# Side-chain replacements in a minibinder against archaeal nascent polypeptide-associated complex protein

Target, nascent polypeptide-associated complex protein from Archaea: MFGGNMDQMMKQMGMDMEEINAEKVEVHLSNGKKLVFKDPGLSKIEAQGKEIFQLQGNYSEEASIPEEDIELVMEKTEASREEAEKALENEGDVAAAVMSLQ

Starting minibinder: GKKISVKIKAKTPEEFIKKLKKKIEEGVKKLSDEELIMFNIKLALEVYKFFPEKGVVLAVLGPKPIDKKYRKLTFIYFFSDGTEIEISVIRPN

This is the structural model for those sequences.
């Protein structure tokens, strides 16, 4: 993600940077939303005995649906993951999502 | 070189977050995109110093265009206990 100039600047400051080749990153926020990066720039920086991850890129904002809710809807309805996610997005809870798919 | 100070002294988390926001606003207003990268990393280290038991992941989102004149940058610090701090700043193009 960062160019060679940035890497040298980080070394001069006692920092070590590693680019992480990720195809997708999801950030699940406490407000019930998630940020989806389909072409993320992700770096790990080690400095002062600490690890810091820096994430950059274009993103979309989507509903953050707990994995356990998706799994439960799929279990009770035989729906695909995509169908369960869509139902949960539309209905807002597992019981309603299950009913919508039956 | 360094007019870039990221040091934050605070007695409470609330005071720290207020000062962190001011630092981010100042940096976004004054620094180039390249300078902001290092500034953001240094700020993340300050966050880690204040919350050492939590681990930190920094996401810098954007710049996201708002209109022809302005873009938005969003700084999110993620902690290992599932909490986060989100700070949004408007920057001229």
């Amino acid at each position: 993600m960062f160019g060679g100039n940035m890497d040298q600047m980080m070394k001069q400051m006692g920092m070590d940077m590693e680019e992480i080749n990720a195809e997708k990153v999801e950030v699940h926020l406490s407000n019930g939303k998630k940020l989806v990066f389909k072409d993320p720039g992700l770096s790990k920086i080690e400095a002062q005995g600490k690890e810091i991850f820096q994430l950059q890129g274009n993103y979309s904002e989507e509903a953050s649906i707990p994995e356990e809710d998706i799994e439960l809807v799929m279990e009770k309805t035989e729906a695909s993951r995509e169908e369960a996610e869509k139902a949960l997005e539309n209905e807002g809870d597992v019981a309603a999502a299950v009913m919508s798919l039956q | 070189g360094k007019k870039i100070s990221v040091k934050i002294k605070a007695k409470t988390p609330e005071e720290f977050i207020k000062k962190l926001k001011k630092k981010i606003e100042e940096g976004v207003k004054k620094l180039s995109d390249e300078e902001l990268i290092m500034f953001n990393i240094k700020l993340a280290l300050e966050v880690y110093k204040f919350f050492p038991e939590k681990g930190v992941v920094l996401a810098v989102l954007g710049p996201k265009p708002i209109d022809k004149k302005y873009r938005k940058l969003t700084f999110i610090y993620f902690f290992s206990d599932g909490t986060e701090i989100e700070i949004s700043v408007i920057r001229p193009n």

All structures and outcomes below were computed, and none was measured in an experiment.

## Isoleucine 76 to tyrosine

Ile76, in the binder's second strand, grazed target Leu29 and Leu35. With tyrosine there, predicted binding was essentially unchanged from the starting design, which remained the reference. The ring packed against both leucines, but binder Leu61 lost target Leu35, perhaps offsetting the gain.

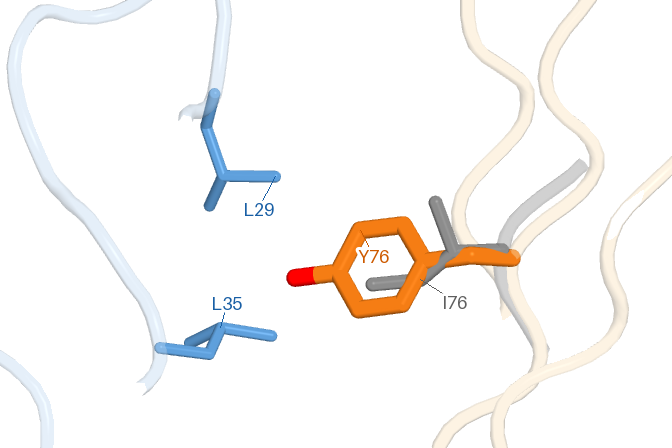
Isoleucine 76 (gray) to tyrosine (orange), with target Leu29 and Leu35 in blue. Each close-up shows one of several predicted models, with close polar atoms joined by dashes; the text goes by what most predictions agree on, which may be fewer bonds.

## Leucine 58 to threonine

In the binder's first strand, Leu58 formed backbone hydrogen bonds with target Phe53 and Leu55. Threonine left predicted binding about the same. It added packing on target Gln54 and kept those bonds, which probably depended little on the side chain.

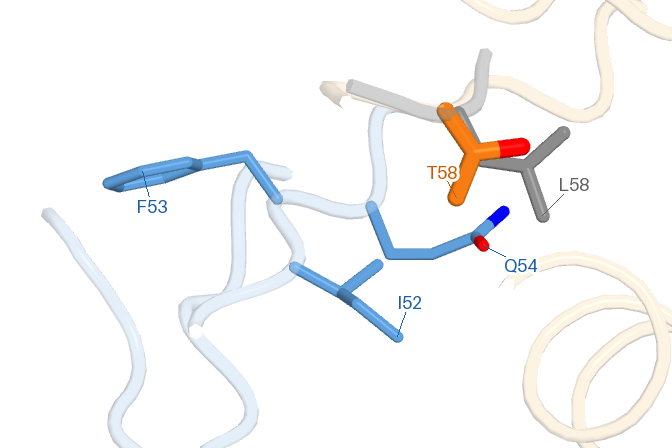
Leucine 58 to threonine, beside target Phe53 and Gln54.

## Isoleucine 37 to valine and isoleucine 41 to threonine

On the binder's second helix, Ile37 touched target Phe2, while Ile41 touched target Met15 and Ile45. Predicted binding hardly moved. Both smaller residues kept these contacts, Val37 reached target Met6, and Thr41 hydrogen-bonded to target Gln54, possibly compensating for lost bulk.

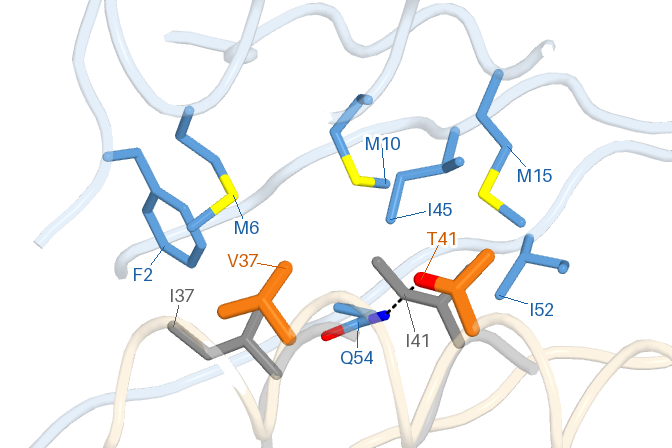
Isoleucine 37 to valine and isoleucine 41 to threonine, near target Phe2, Met6, Met15, Ile45 and Gln54.

## Leucine 61 to threonine

Leu61, in the binder's first strand, lay against target Leu35, Phe37 and Tyr59. The threonine variant was a comparable predicted binder. Thr61 only brushed target Phe37, Leu55 and Gly57, suggesting that leucine's packing was dispensable.

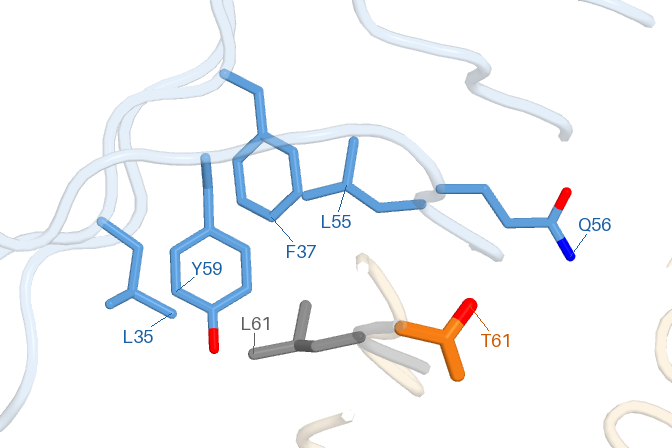
Leucine 61 to threonine, with target Leu35, Phe37 and Tyr59.

## Leucine 45 to asparagine

From the binder's second helix, Leu45 contacted target Ala47, Lys50 and Ile52. Predicted binding was nearly unchanged with asparagine. Asn45 merely skimmed target Ile52, but new packing elsewhere, including binder Met38 on target Met9, may have compensated.

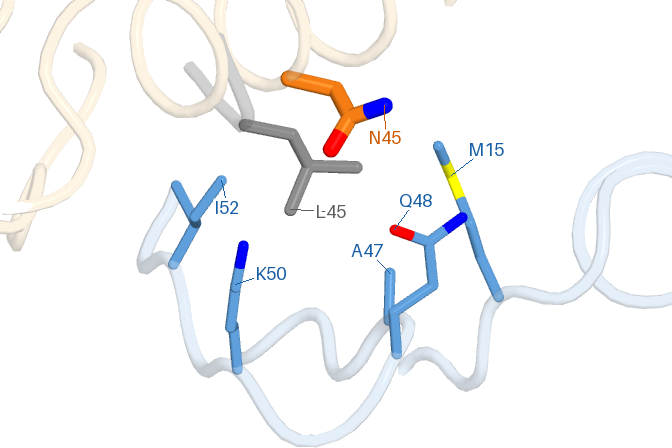
Leucine 45 to asparagine, near target Ala47, Lys50 and Ile52.

## Leucine 61 to lysine

Lysine replaced binder Leu61 beside target Leu35, Phe37 and Tyr59. Predicted binding was reduced. The variant could not be placed reliably, so its contacts were uncertain. A charge may have suited this hydrophobic patch less than neutral leucine or threonine did.

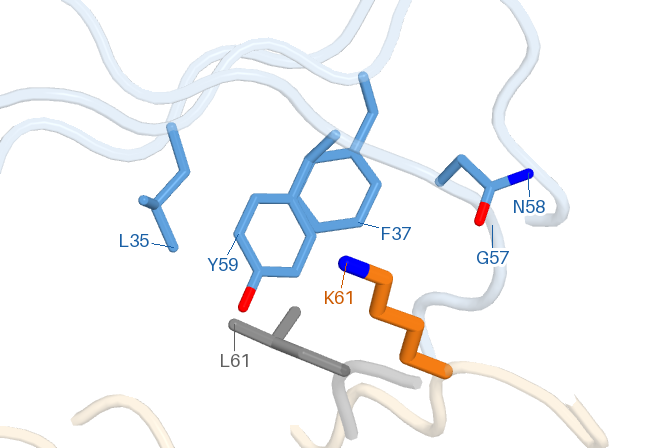
Leucine 61 to lysine, with target Leu35, Phe37 and Tyr59.

## Threonine 83 to glutamate

Thr83, in the binder's third strand, had no consistent contact with the target. Glutamate improved predicted binding, and this variant became the reference. Glu83 made no lasting contact either, so direct interactions did not explain the gain. Elsewhere, binder Ile37 and Ile41 gained target Gln56 and Gln54, respectively, and backbone bonding to target Phe53 passed from binder Leu58 to Val57, suggesting shifted strand pairing.

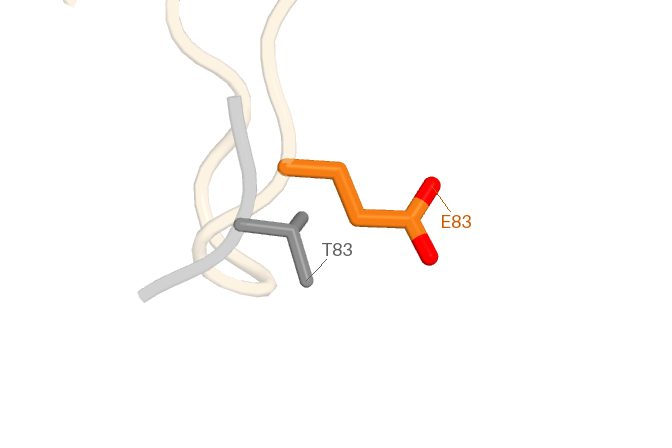
Threonine 83 to glutamate, with no target residue near enough to draw.

## Isoleucine 37 to lysine and proline 63 to isoleucine

Binder Ile37 touched target Phe2, Met6 and Gln56, with a backbone hydrogen bond to Gln54. Pro63, in the binder's first strand, rested on target Gly57. The double replacement gave a better predicted binder and was carried forward.

Lys37 kept that position's contacts except target Met6, while Ile63 formed backbone hydrogen bonds with target Gly57 and Tyr59. Proline lacks an amide hydrogen, so its removal plausibly extended the strand pairing, although neither replacement was tested alone.

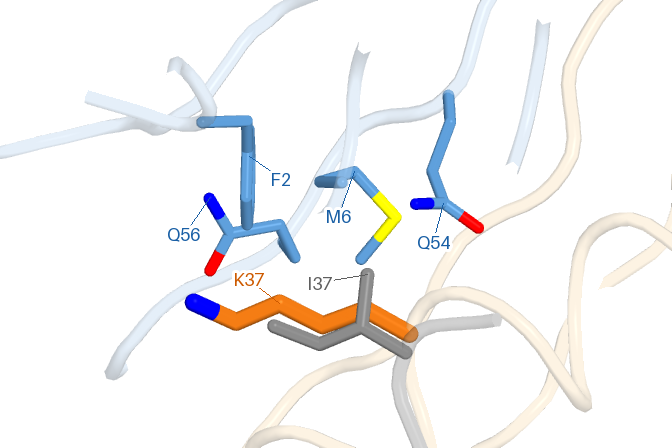
Isoleucine 37 to lysine, among target Phe2, Met6, Gln54 and Gln56.

## Glutamate 34 to lysine and alanine 59 to leucine

Glu34, on the binder's second helix, lightly touched target Phe2 and Met6, and first-strand Ala59 paired with the backbone of target Phe53 and Leu55. Predicted binding was sharply reduced.

Lys34 grazed target Met6. Leu59 kept the pairing and pressed on target Ile52 and Gln54, while binder Leu45 lost target Ala47 and Ile52, and binder Asn40 lost its hydrogen bond to target Gln54. Leucine may have crowded the helix away, though the charge reversal could also have contributed.

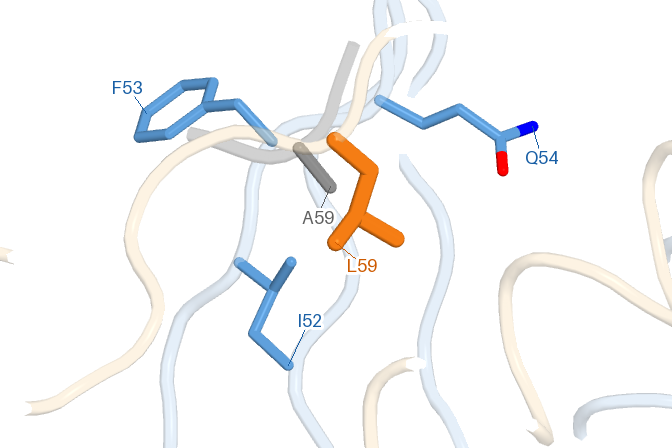
Alanine 59 to leucine, beside target Ile52, Phe53 and Gln54.

## Leucine 61 to tyrosine and isoleucine 76 to proline

In the reference, binder Leu61 paired with the backbone of target Leu55 and Gly57, and binder Ile76 brushed target Leu29 and Leu35. This variant was a much poorer predicted binder. Tyr61 kept the pairing and added target Gln56, while Pro76 grazed only Leu35. Proline may have distorted the binder's second strand, but its effect could not be separated from tyrosine's.

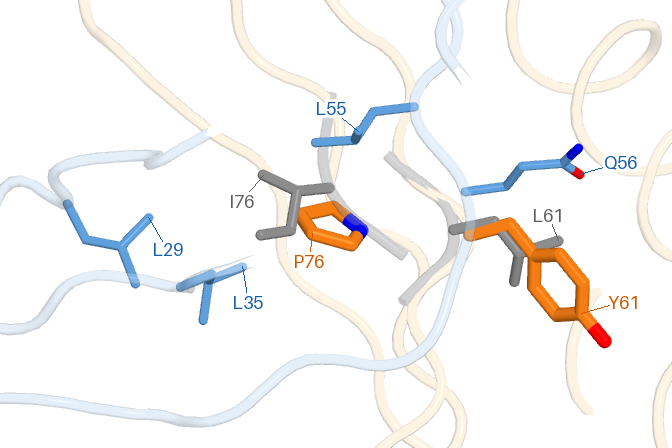
Leucine 61 to tyrosine and isoleucine 76 to proline, with target Leu29, Leu35, Leu55 and Gln56.

## Glycine 62 to serine and isoleucine 63 to asparagine

Along the binder's first strand, Gly62 skimmed target Phe37, Gly57 and Tyr59, and Ile63 made backbone bonds with the latter two. Predicted binding stayed roughly level. Ser62 hydrogen-bonded to target Gly57 and Asn58 and packed against Tyr59, whereas Asn63 exchanged the earlier pairing for a backbone bond to target Asn58. Gains and losses apparently balanced.

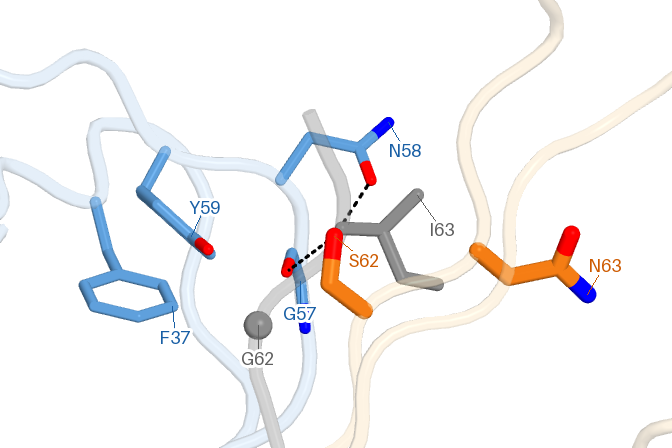
Glycine 62 to serine and isoleucine 63 to asparagine, along target Gly57, Asn58 and Tyr59.

## Glutamate 34 to tryptophan and glutamate 86 to tyrosine

Both binder glutamates made only glancing contacts, Glu34 with target Phe2 and Met6, and third-strand Glu86 with target Leu29 and Asn31. The aromatic pair greatly reduced predicted binding.

Trp34 packed against target Phe2 and Met6, and Tyr86 against target Leu29. However, binder Met38, Lys42 and Tyr48 lost target Met10, Met13 and Ile52, respectively. Added bulk or lost negative charge may have unseated the helix.

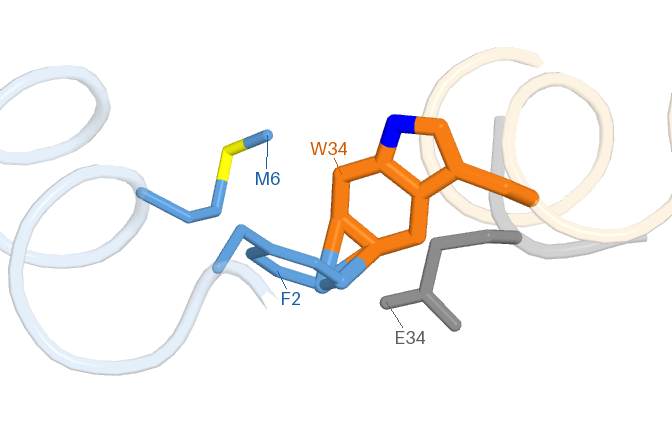
Glutamate 34 to tryptophan, beside target Phe2 and Met6.

## Tyrosine 48 to methionine and glutamate 84 to arginine

Tyr48, on the binder's second helix, lay against target Lys50 and Ile52, and third-strand Glu84 hydrogen-bonded to target Ser30. The replacements made little difference to predicted binding. Met48 kept both contacts, and Arg84 traded the hydrogen bonds for packing on target Leu29, perhaps an even exchange.

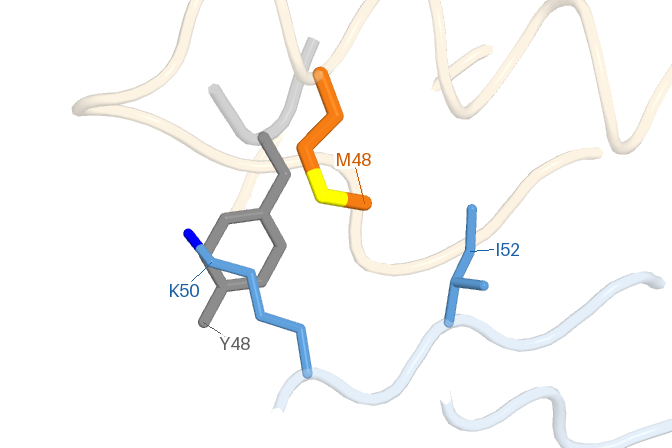
Tyrosine 48 to methionine, with target Lys50 and Ile52.

## Lysine 42 to leucine and isoleucine 63 to threonine

Lys42, on the binder's second helix, touched target Met13, while binder Ile63 paired with target Gly57 and Tyr59. Predicted binding was improved, making this variant the reference. Both new residues kept those contacts, and binder Ile76 gained packing on target Leu29. Leucine may be a better partner for nonpolar methionine, and threonine suits exposed strands, but neither contribution was isolated.

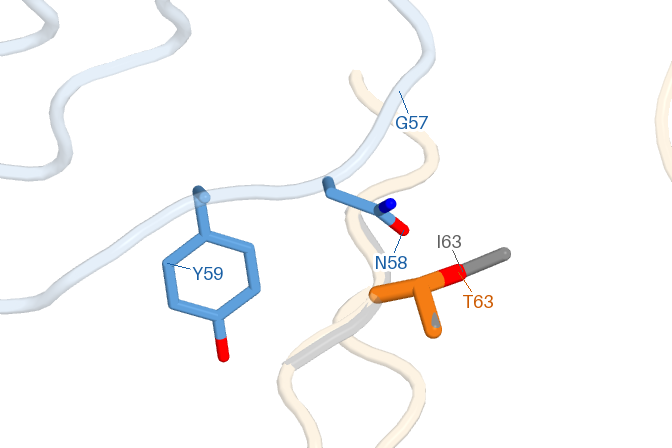
Isoleucine 63 to threonine, beside target Gly57, Asn58 and Tyr59.

## Isoleucine 41 to tyrosine and alanine 59 to serine

Binder Ile41 sat against target Met10, Ile45 and Gln54, and binder Ala59 paired with target Phe53 and Leu55. A poorer predicted binder resulted. Ser59 preserved the pairing and Tyr41 contacted target Met15, Ile45 and Ile52, but binder Leu45 lost target Ala47 and Ile52. The same loss had accompanied Leu59, suggesting limited room between helix and strand.

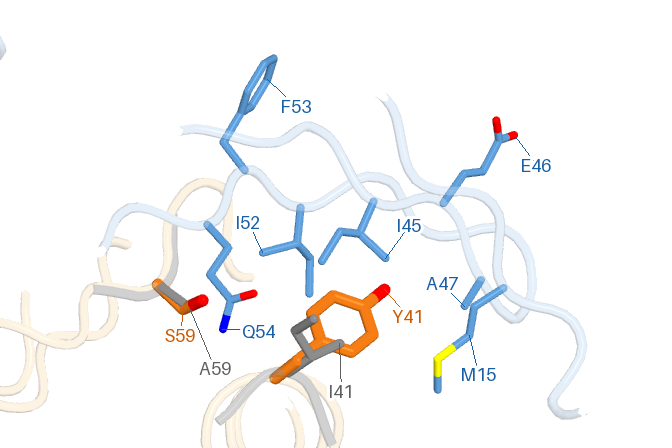
Isoleucine 41 to tyrosine and alanine 59 to serine, near target Met15, Ile45, Ile52 and Phe53.

## Tyrosine 48 to serine and valine 57 to serine

Binder Tyr48 contacted target Lys50 and Ile52, and first-strand Val57 paired with target Phe53. With two serines, predicted binding was effectively unchanged, and the reference stood. Ser48 retained only target Lys50 and Ser57 kept the backbone bond, so neither position seemed to need bulk.

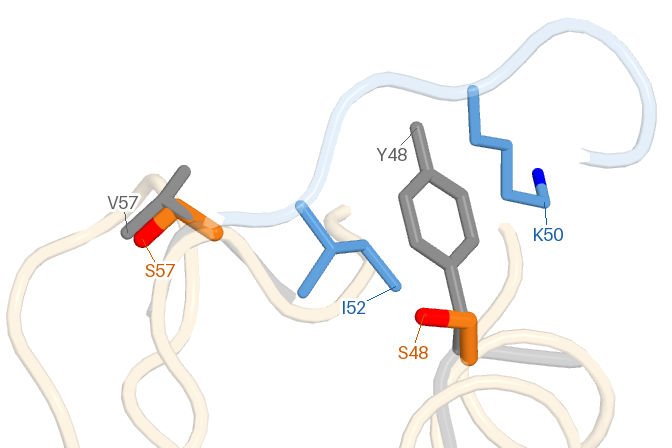
Tyrosine 48 to serine and valine 57 to serine, with target Lys50 and Ile52.

## The final design and what the predictions favored

The best design carried Lys37, Leu42, Thr63 and Glu83 and was a far better predicted binder than the start.

Final sequence: GKKISVKIKAKTPEEFIKKLKKKIEEGVKKLSDEELKMFNILLALEVYKFFPEKGVVLAVLGTKPIDKKYRKLTFIYFFSDGEEIEISVIRPN

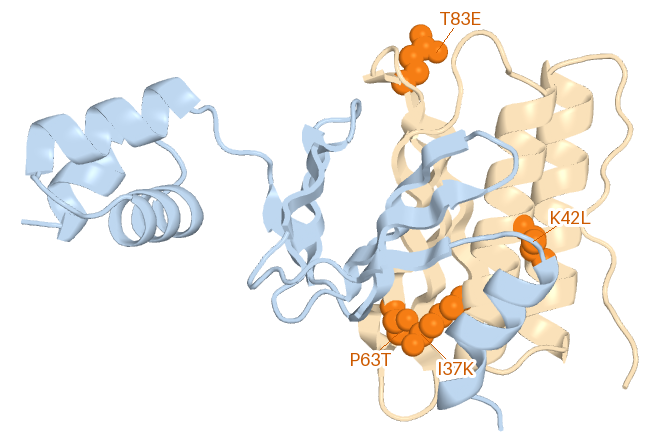
The final complex, with the target pale blue, the binder pale orange and side chains differing from the start as orange spheres.

The predictions favored a binder strand whose positions 57, 59, 61 and 63 paired with the target backbone from Phe53 to Tyr59. This went best with small alanine at 59, uncharged leucine or threonine at 61, and a residue other than proline at 63.

On the binder helix, they favored nonpolar Met38, Ile41 and Leu42 against target Met6, Met10, Met13 and Ile45, although positions 41, 45 and 48 tolerated smaller polar residues. Binder Ile76 and Phe78 covered target Leu29, and glutamate was preferred at 83 despite lacking a steady contact.

The predictions argued against lysine at binder position 61 and, on the evidence of paired replacements only, against proline at 76, tyrosine at 41, 61 or 86, larger residues at 59, and lysine or tryptophan at 34. Extra contacts from bulky side chains brought no predicted benefit when existing packing was lost.